Biochemist: The target is a MazF protein from Euryarchaeota, of the toxin family in MazE–MazF toxin–antitoxin systems. The starting design is a 72-residue minibinder.

Target: MIIEQRDIVLIHFPFTDLSRTKKRPVLVVSSDEFNRLSEDVIVVQITSNLRSGFEEYNVRISNDDLEICYGKPIIPSIVKPYIIFSLDKGLIIKKIGKLNEDKFREVLEKLKEVIFPQ

Starting design: MTVQEMARVFGRFFDRLAEEMLRRAKPEEREALRRKIEIARRLIEKGIRGELTPAEEREFLRFYFYFFGFLN

The predicted pose of the binder on its target:
């Protein structure tokens, strides 16, 4: 499975409690060059809990923001750029879709604010 | 994405997250939660300075996802 920047993928969450493996959607933010060279990708968390986290850094997404949809439409969700981590590609279950360039740019601007304050 | 970089991000949001978790915790759970918060703060501070041992990095990652998992 080839994983590209702006892909939305379903993953086995790597730090679940002992009782259950959680499956979560994430957005791939790492570049296509990084993704080809590494066994990992860099991702940020997605949730459909629209009231979750820190509103000033959340990015709202809906099915209209997908350039590609690999199945059923997504429900309205948020991207949380402050929940960022490296993920082994082997934990990716399937592709859900690909975020369009305009919405992805919005995510990158919030990610810059998260990583580089001021 | 390095643990040091993760610690810098986590440190920016930790106090707000910890305050919300304490506010929502049951009274009987608050003292145990305060102890976890103090441990997490120490790990964050060491992580920002790049001073975590390998064992401490594993504990840092466990706390990172524990506390951010509250936001789900």
């Amino acid at each position: 499975m080839i994983i590209e920047q702006r892909d939305i993928v379903l993953i086995h969450f790597p730090f679940t409690d002992l009782s259950r493996t959680k499956k979560r959607p994430v957005l791939v933010v790492s570049s296509d060059e990084f993704n080809r060279l590494s066994e990992d990708v860099i991702v940020v968390q997605i949730t459909s809990n629209l009231r979750s986290g820190f509103e000033e850094y959340n990015v709202r997404i809906s099915n209209d923001d997908l350039e590609i949809c690999y199945g059923k439409p997504i429900i309205p969700s948020i991207v949380k750029p402050y929940i960022i981590f490296s993920l082994d590609k082997g934990l990716i279950i399937k592709k859900i879709g690909k975020l369009n360039e305009d919405k992805f740019r919005e995510v990158l601007e919030k990610l810059k604010e998260v990583i580089f304050p001021q | 994405m390095t643990v040091q970089e993760m610690a810098r991000v986590f440190g920016r949001f930790f106090d707000r997250l910890a305050e919300e978790m304490l506010r929502r915790a049951k009274p009987e759970e608050r003292e145990a939660l305060r102890r976890k918060i103090e441990i997490a703060r120490r790990l964050i501070e060491k992580g920002i300075r790049g001073e975590l041992t390998p064992a401490e990095e594993r504990e840092f990652l466990r706390f990172y996802f524990y506390f951010f998992g509250f936001l789900n």

Where does the binder sit?

Structural biologist: On a largely hydrophobic surface. Its first helix lies against the target's Phe54, Tyr57, Tyr82 and Val114, while its third covers the target's Phe13, Phe15 and the stretch from Tyr82 to Phe85. All structures here are computed, as is every verdict on whether a mutation strengthens, weakens or maintains binding; nothing is measured. Each variant is compared with the reference, the best design up to that point.

Biochemist: What does E20R do, in the binder's first helix?

Structural biologist: It is predicted to bind much more weakly. The binder's Glu20 has no lasting contact with the target, yet with arginine the complex cannot be modelled reliably. Lost contacts don't explain that, but the new positive charge sits about a turn from the binder's Arg16 and Arg24, and repulsion might unsettle the helix.

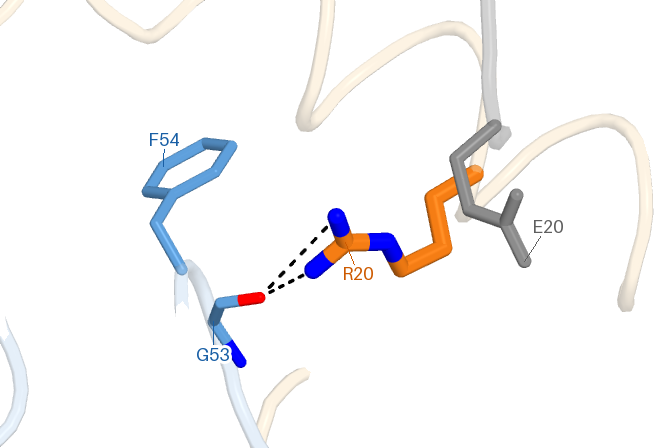
E20R near the target's Gly53 and Phe54, with the old side chain gray, the new one orange and target residues blue. These views use one predicted model apiece and draw its polar contacts as dashes; the description keeps to bonds found in a majority of the models.

Biochemist: And V9L/N72L, in the first helix and at the C-terminus?

Structural biologist: The pair is expected to hurt badly. The binder's Val9 nestles against the target's Tyr82 and Val114, while Asn72 only grazes a polar patch including the target's Arg24, Gln45 and Lys80. The variant has no dependable placement. Leucine could crowd the first site or suit the second poorly, and the effects can't be separated.

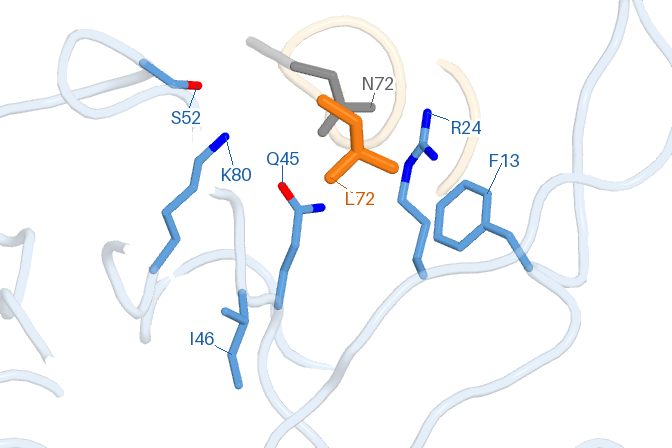
N72L beside the target's Arg24, Gln45, Ser52 and Lys80.

Biochemist: How about F13H/F65M, one in each of those helices?

Structural biologist: Much weaker binding is predicted. The binder's Phe13 rests among the target's Phe54, Tyr57, Tyr82 and Val114, and its Phe65 meets the target's Phe13, Phe15 and Phe85. With a more polar ring in one cluster and a flexible chain in the other, the docking becomes uncertain. Either mutation could be responsible.

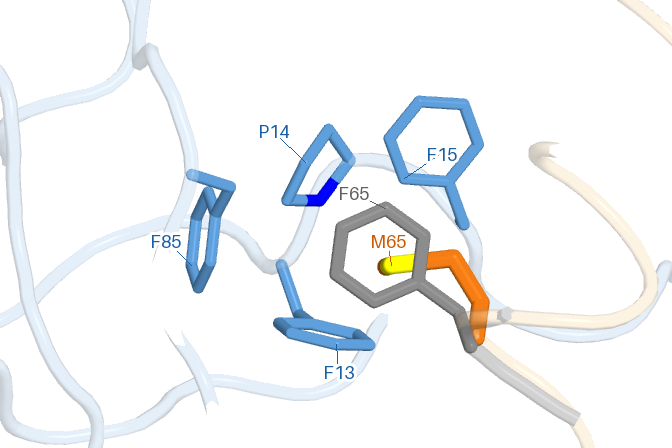
F65M overlaid on the reference pose, with the target's Phe13, Phe15 and Phe85.

Biochemist: What about F13W alone?

Structural biologist: That is predicted to be very harmful, and no clear binding mode remains. Tryptophan is still aromatic, so I infer that the space among the target's Phe54, Tyr57 and Tyr82 selects for size and shape too.

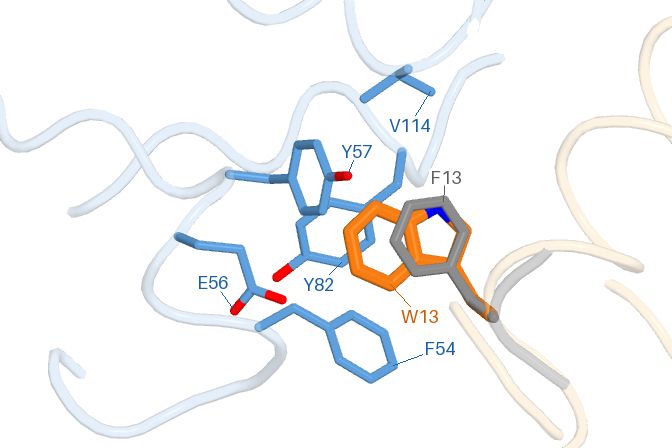
F13W overlaid on the reference pose, among the target's Phe54, Tyr57, Tyr82 and Val114.

Biochemist: Next door is R12Q. How does it fare?

Structural biologist: It is predicted to bind far more weakly. The binder's Arg12 hydrogen-bonds to the target's Tyr57 and the backbone of Glu113 and Val114, and leans on Val114 and Pro117. The glutamine variant finds no convincing position. Shorter and uncharged, it probably cannot reproduce that network.

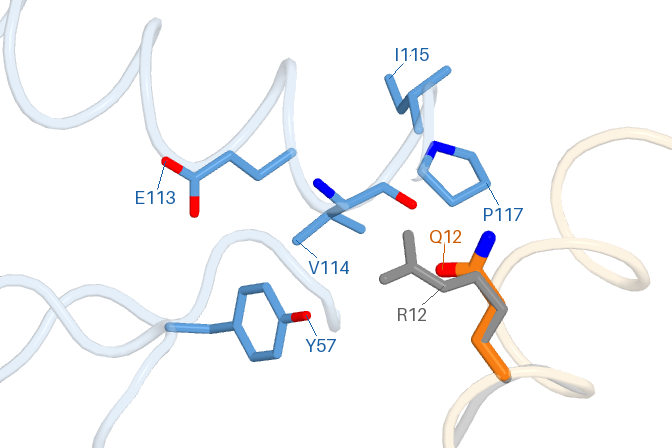
R12Q overlaid on the reference pose, near the target's Tyr57, Glu113, Val114 and Pro117.

Biochemist: And R12P/L17F, both in the first helix?

Structural biologist: Expect it to hurt severely. Proline has none of arginine's hydrogen-bond donors and tends to disrupt helices, while the binder's Leu17 only brushes the target's Phe54. The modelled complex is unreliable. Losing Arg12 could suffice, given R12Q, but the share of L17F is unknown.

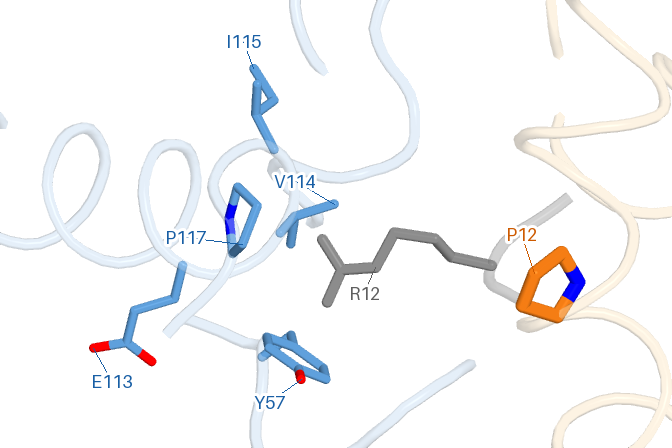
R12P with the target's Tyr57, Glu113, Val114 and Pro117.

Biochemist: What happens at the N-terminus with M1K?

Structural biologist: The prediction is for much weaker binding. The binder's Met1 lies against the target's Ile84, and with lysine the binder has no well-defined placement. A charged tip presumably suits that hydrophobic neighbour poorly.

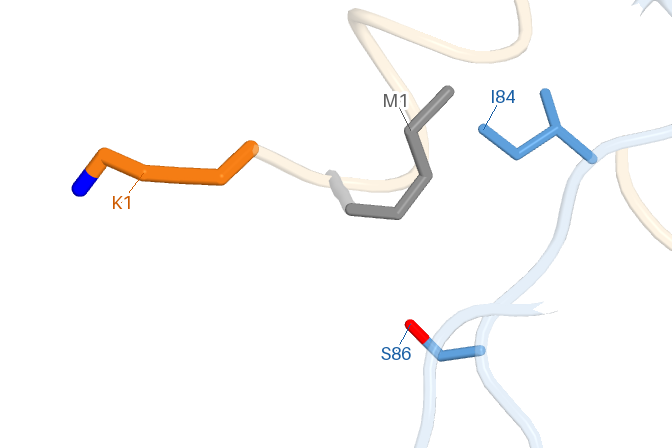
M1K overlaid on the reference pose, beside the target's Ile84 and Ser86.

Biochemist: In the third helix, what does Y64F do?

Structural biologist: It is predicted to be strongly harmful. The binder's Tyr64 hydrogen-bonds to the backbone of the target's Ile84. Phenylalanine keeps the ring but lacks the hydroxyl, and the docking is no longer trustworthy, which suggests that this bond helps position the helix.

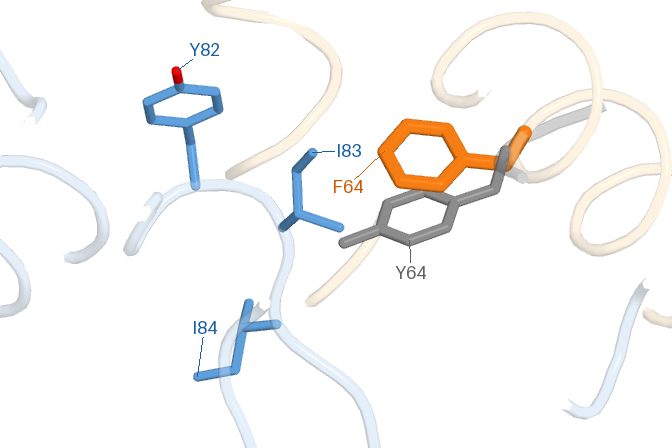
Y64F overlaid on the reference pose, along the target's Tyr82, Ile83 and Ile84.

Biochemist: Back at the C-terminus, how is N72W?

Structural biologist: It is expected to hurt. The light contacts of the binder's Asn72 give way to an uncertain complex. A bulky indole may be hard to accommodate among the target's polar Arg24, Gln45, Ser52 and Lys80.

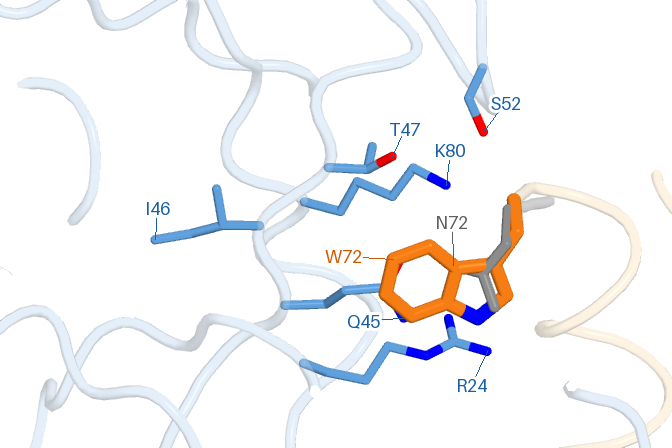
N72W near the target's Arg24, Gln45, Ser52 and Lys80.

Biochemist: And N72S?

Structural biologist: That one is predicted to be harmless, with binding about unchanged. The binder's Ser72 forms a hydrogen bond to the target's Arg24, where asparagine made only glancing contact. A small polar residue seems to fit, but the bond brings no clear gain, so the starting design remains the reference.

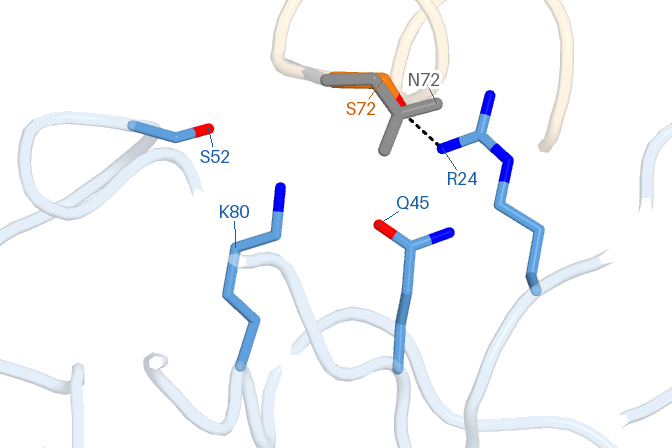
N72S with the target's Arg24, Gln45, Ser52 and Lys80.

Biochemist: What comes of L17F/L71F, in the first and third helices?

Structural biologist: Together they are predicted to bind far more weakly. The binder's Leu71 touches the target's Gly53 and Phe54, and its backbone hydrogen-bonds to Ser52; Leu17 skims that same Phe54. No reliable arrangement emerges for the variant. Two added rings may crowd this loop, though neither can be singled out.

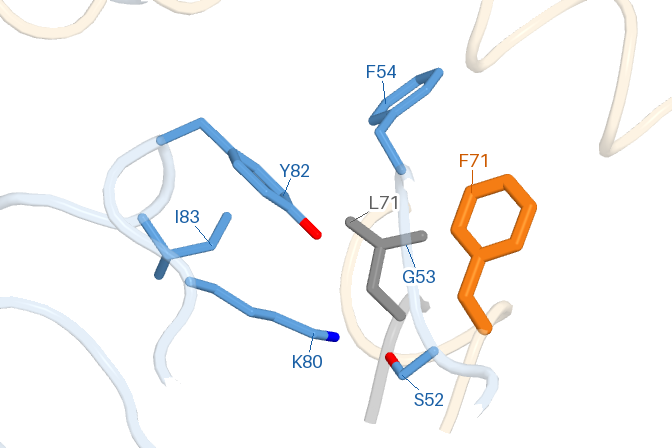
L71F near the target's Ser52, Gly53, Phe54 and Tyr82.

Biochemist: How does E20R/R24E behave, both in the first helix?

Structural biologist: It is predicted to bind more tightly, and it becomes the reference. Neither original residue has a persistent target contact. Now the binder's Arg20 hydrogen-bonds to the backbone of the target's Gly53, while its Glu24 still makes no steady contact. Since E20R alone fares so poorly, R24E makes the difference in this pairing. A negative charge one turn away plausibly replaces repulsion with attraction and steadies Arg20. R24E alone is untested.

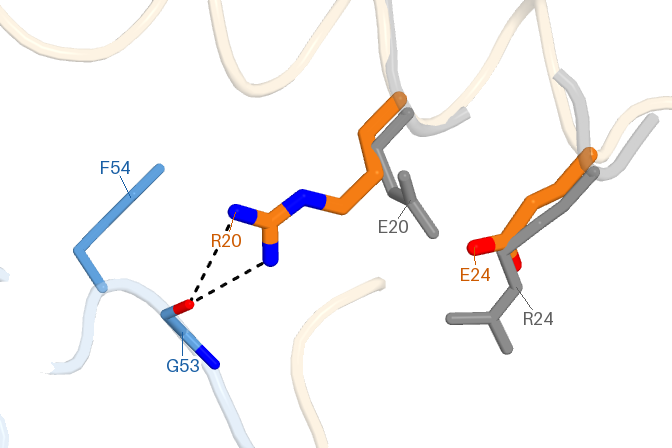
E20R/R24E with the target's Gly53 and Phe54.

Biochemist: On that reference, what about R20L/L71T?

Structural biologist: This is expected to hurt greatly. Leucine cannot make the side-chain hydrogen bond from the binder's Arg20 to the target's Gly53, and threonine offers less hydrophobic surface than Leu71 does against that same glycine. The placement becomes doubtful, perhaps because both holds on the loop change at once.

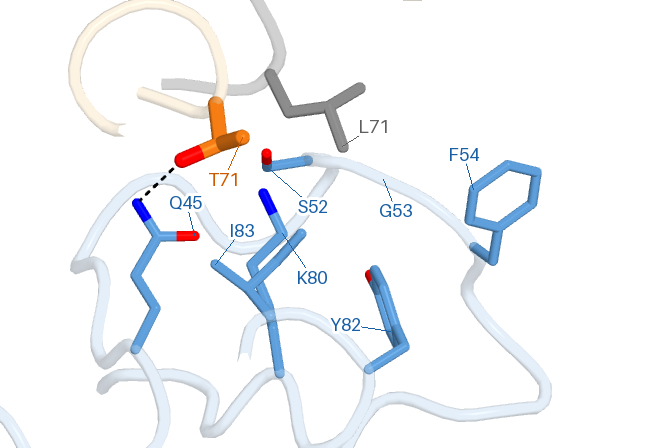
L71T near the target's Ser52, Gly53 and Phe54.

Biochemist: And F68L, in the third helix?

Structural biologist: Binding is predicted to be much weaker. The binder's Phe68 presses against the target's Tyr82 and Ile83, and leucine leaves no credible docking. Being hydrophobic is apparently not enough; the broad, flat ring probably fills this space better.

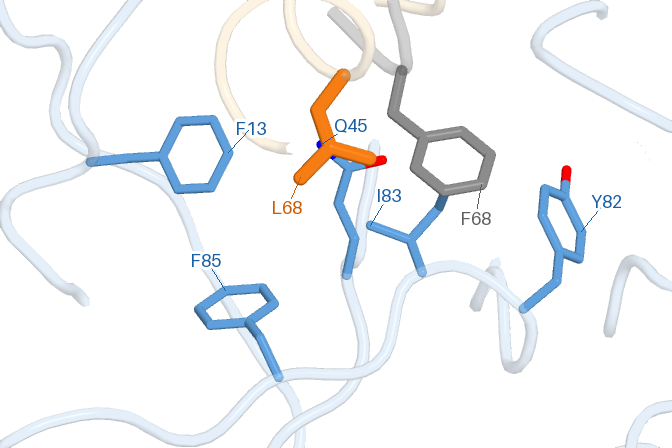
F68L with the target's Tyr82, Ile83 and Phe85.

Biochemist: What does E5M do, early in the first helix?

Structural biologist: It is expected to help, and it is carried into the new reference. The binder's Glu5 has no stable target contact, whereas Met5 reaches the target's Ile84 and Ile115. Covering those hydrophobic side chains seems to outweigh two losses elsewhere: a backbone hydrogen bond that the previous reference makes from its Met1 to the target's Ser86, and the contact of the binder's Phe13 with the target's Val114.

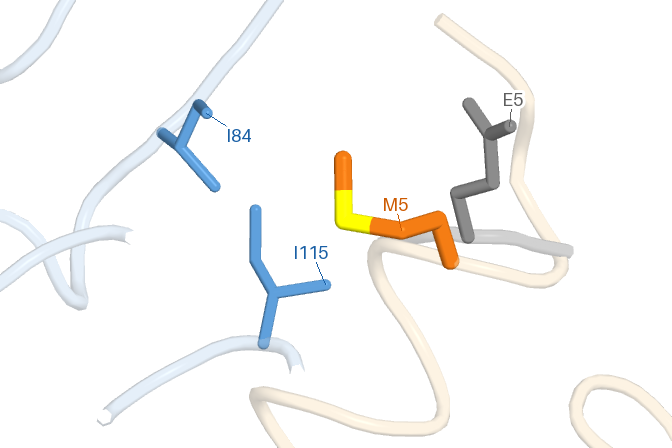
E5M beside the target's Ile84 and Ile115.

Biochemist: How does L71Y fare?

Structural biologist: It is predicted to bind more weakly. The binder's Leu71 touches the target's Gly53 and bonds through its backbone to Ser52, but Tyr71 keeps no steady contact at all. The larger ring may not fit against this loop, a reading consistent with L17F/L71F.

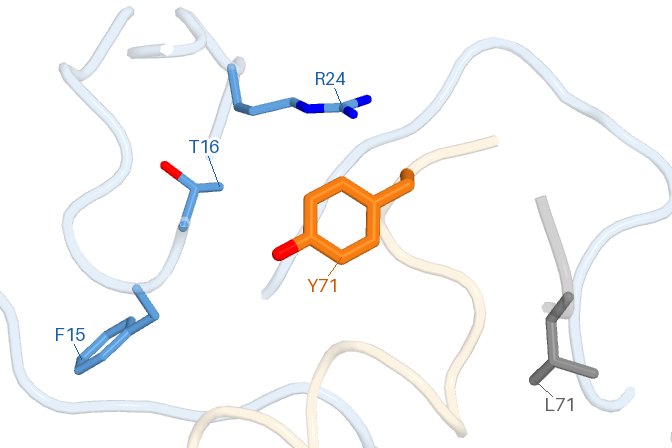
L71Y with the reference binder overlaid on the variant's pose, near the target's Phe15, Thr16 and Arg24.

Biochemist: What about E31A, in the second helix?

Structural biologist: The prediction is that it is harmless, leaving binding much the same. Neither glutamate nor alanine engages the target from this binder position, which probably explains the indifference. The reference keeps Glu31.

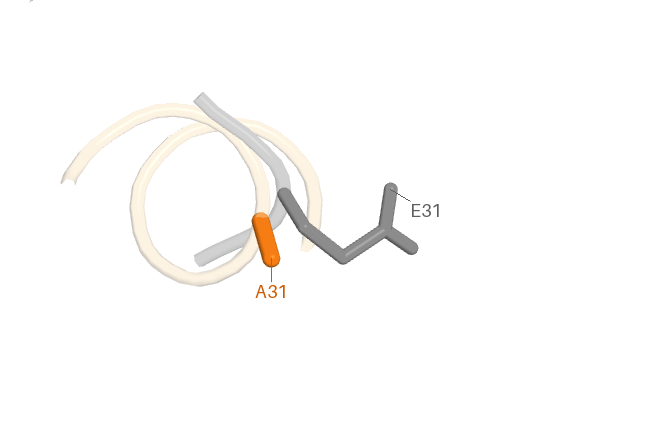
E31A, with no target residue close enough to be drawn.

Biochemist: And M1I, at the N-terminus?

Structural biologist: Tighter binding is predicted, so it joins the reference. By this stage the binder's Met1 has no consistent target contact. Ile1 settles against the target's Ile42, Ile84, Phe85 and Ser86, and the backbone hydrogen bond to Ser86 returns. A compact, branched hydrophobic side chain seems to seat the terminus, which fits the poor showing of lysine here.

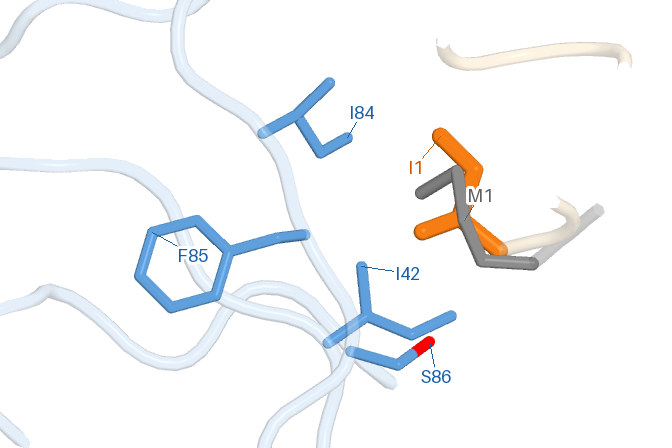
M1I among the target's Ile42, Ile84, Phe85 and Ser86.

Biochemist: Which design comes out best overall?

Structural biologist: The one carrying M1I/E5M/E20R/R24E. It is predicted to bind much more tightly than the starting design, and its interface is modelled with confidence.

Final design: ITVQMMARVFGRFFDRLAERMLREAKPEEREALRRKIEIARRLIEKGIRGELTPAEEREFLRFYFYFFGFLN

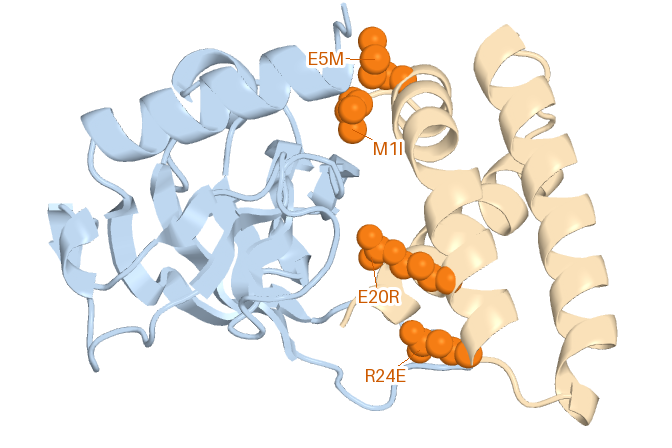
The whole final complex, with the target pale blue, the binder pale orange and the side chains that differ from the start as orange spheres.

Biochemist: So what does this target want from a binder?

Structural biologist: The predictions favor a closely fitted hydrophobic core. That means the binder's Phe13 against the target's Phe54, Tyr57 and Tyr82, its Phe68 against Tyr82 and Ile83, and its Leu71 on the target's loop from Ser52 to Phe54. At the N-terminus they favor hydrophobic side chains, with the binder's Ile1 by the target's Ile42 and Ile84 and its Met5 by Ile115. The binder's Val9 and Phe65 also sit in the core, though they are only mutated in pairs.

They also favor hydrogen bonds to the target's backbone: from the binder's Arg12 to Glu113 and Val114, from its Tyr64 to Ile84, and from its Arg20 to Gly53, provided the binder's Glu24 accompanies it. The final model adds salt bridges from the binder's Arg16 and Arg62 to the target's Glu56 and Asp17, respectively, but no variant tests them.

On the binder, the predictions argue against lysine at position 1, larger rings at 13 or 71, leucine at 68, shortening Arg12, removing the hydroxyl of Tyr64, and introducing Arg20 while Arg24 remains. Position 72 is best kept small and polar.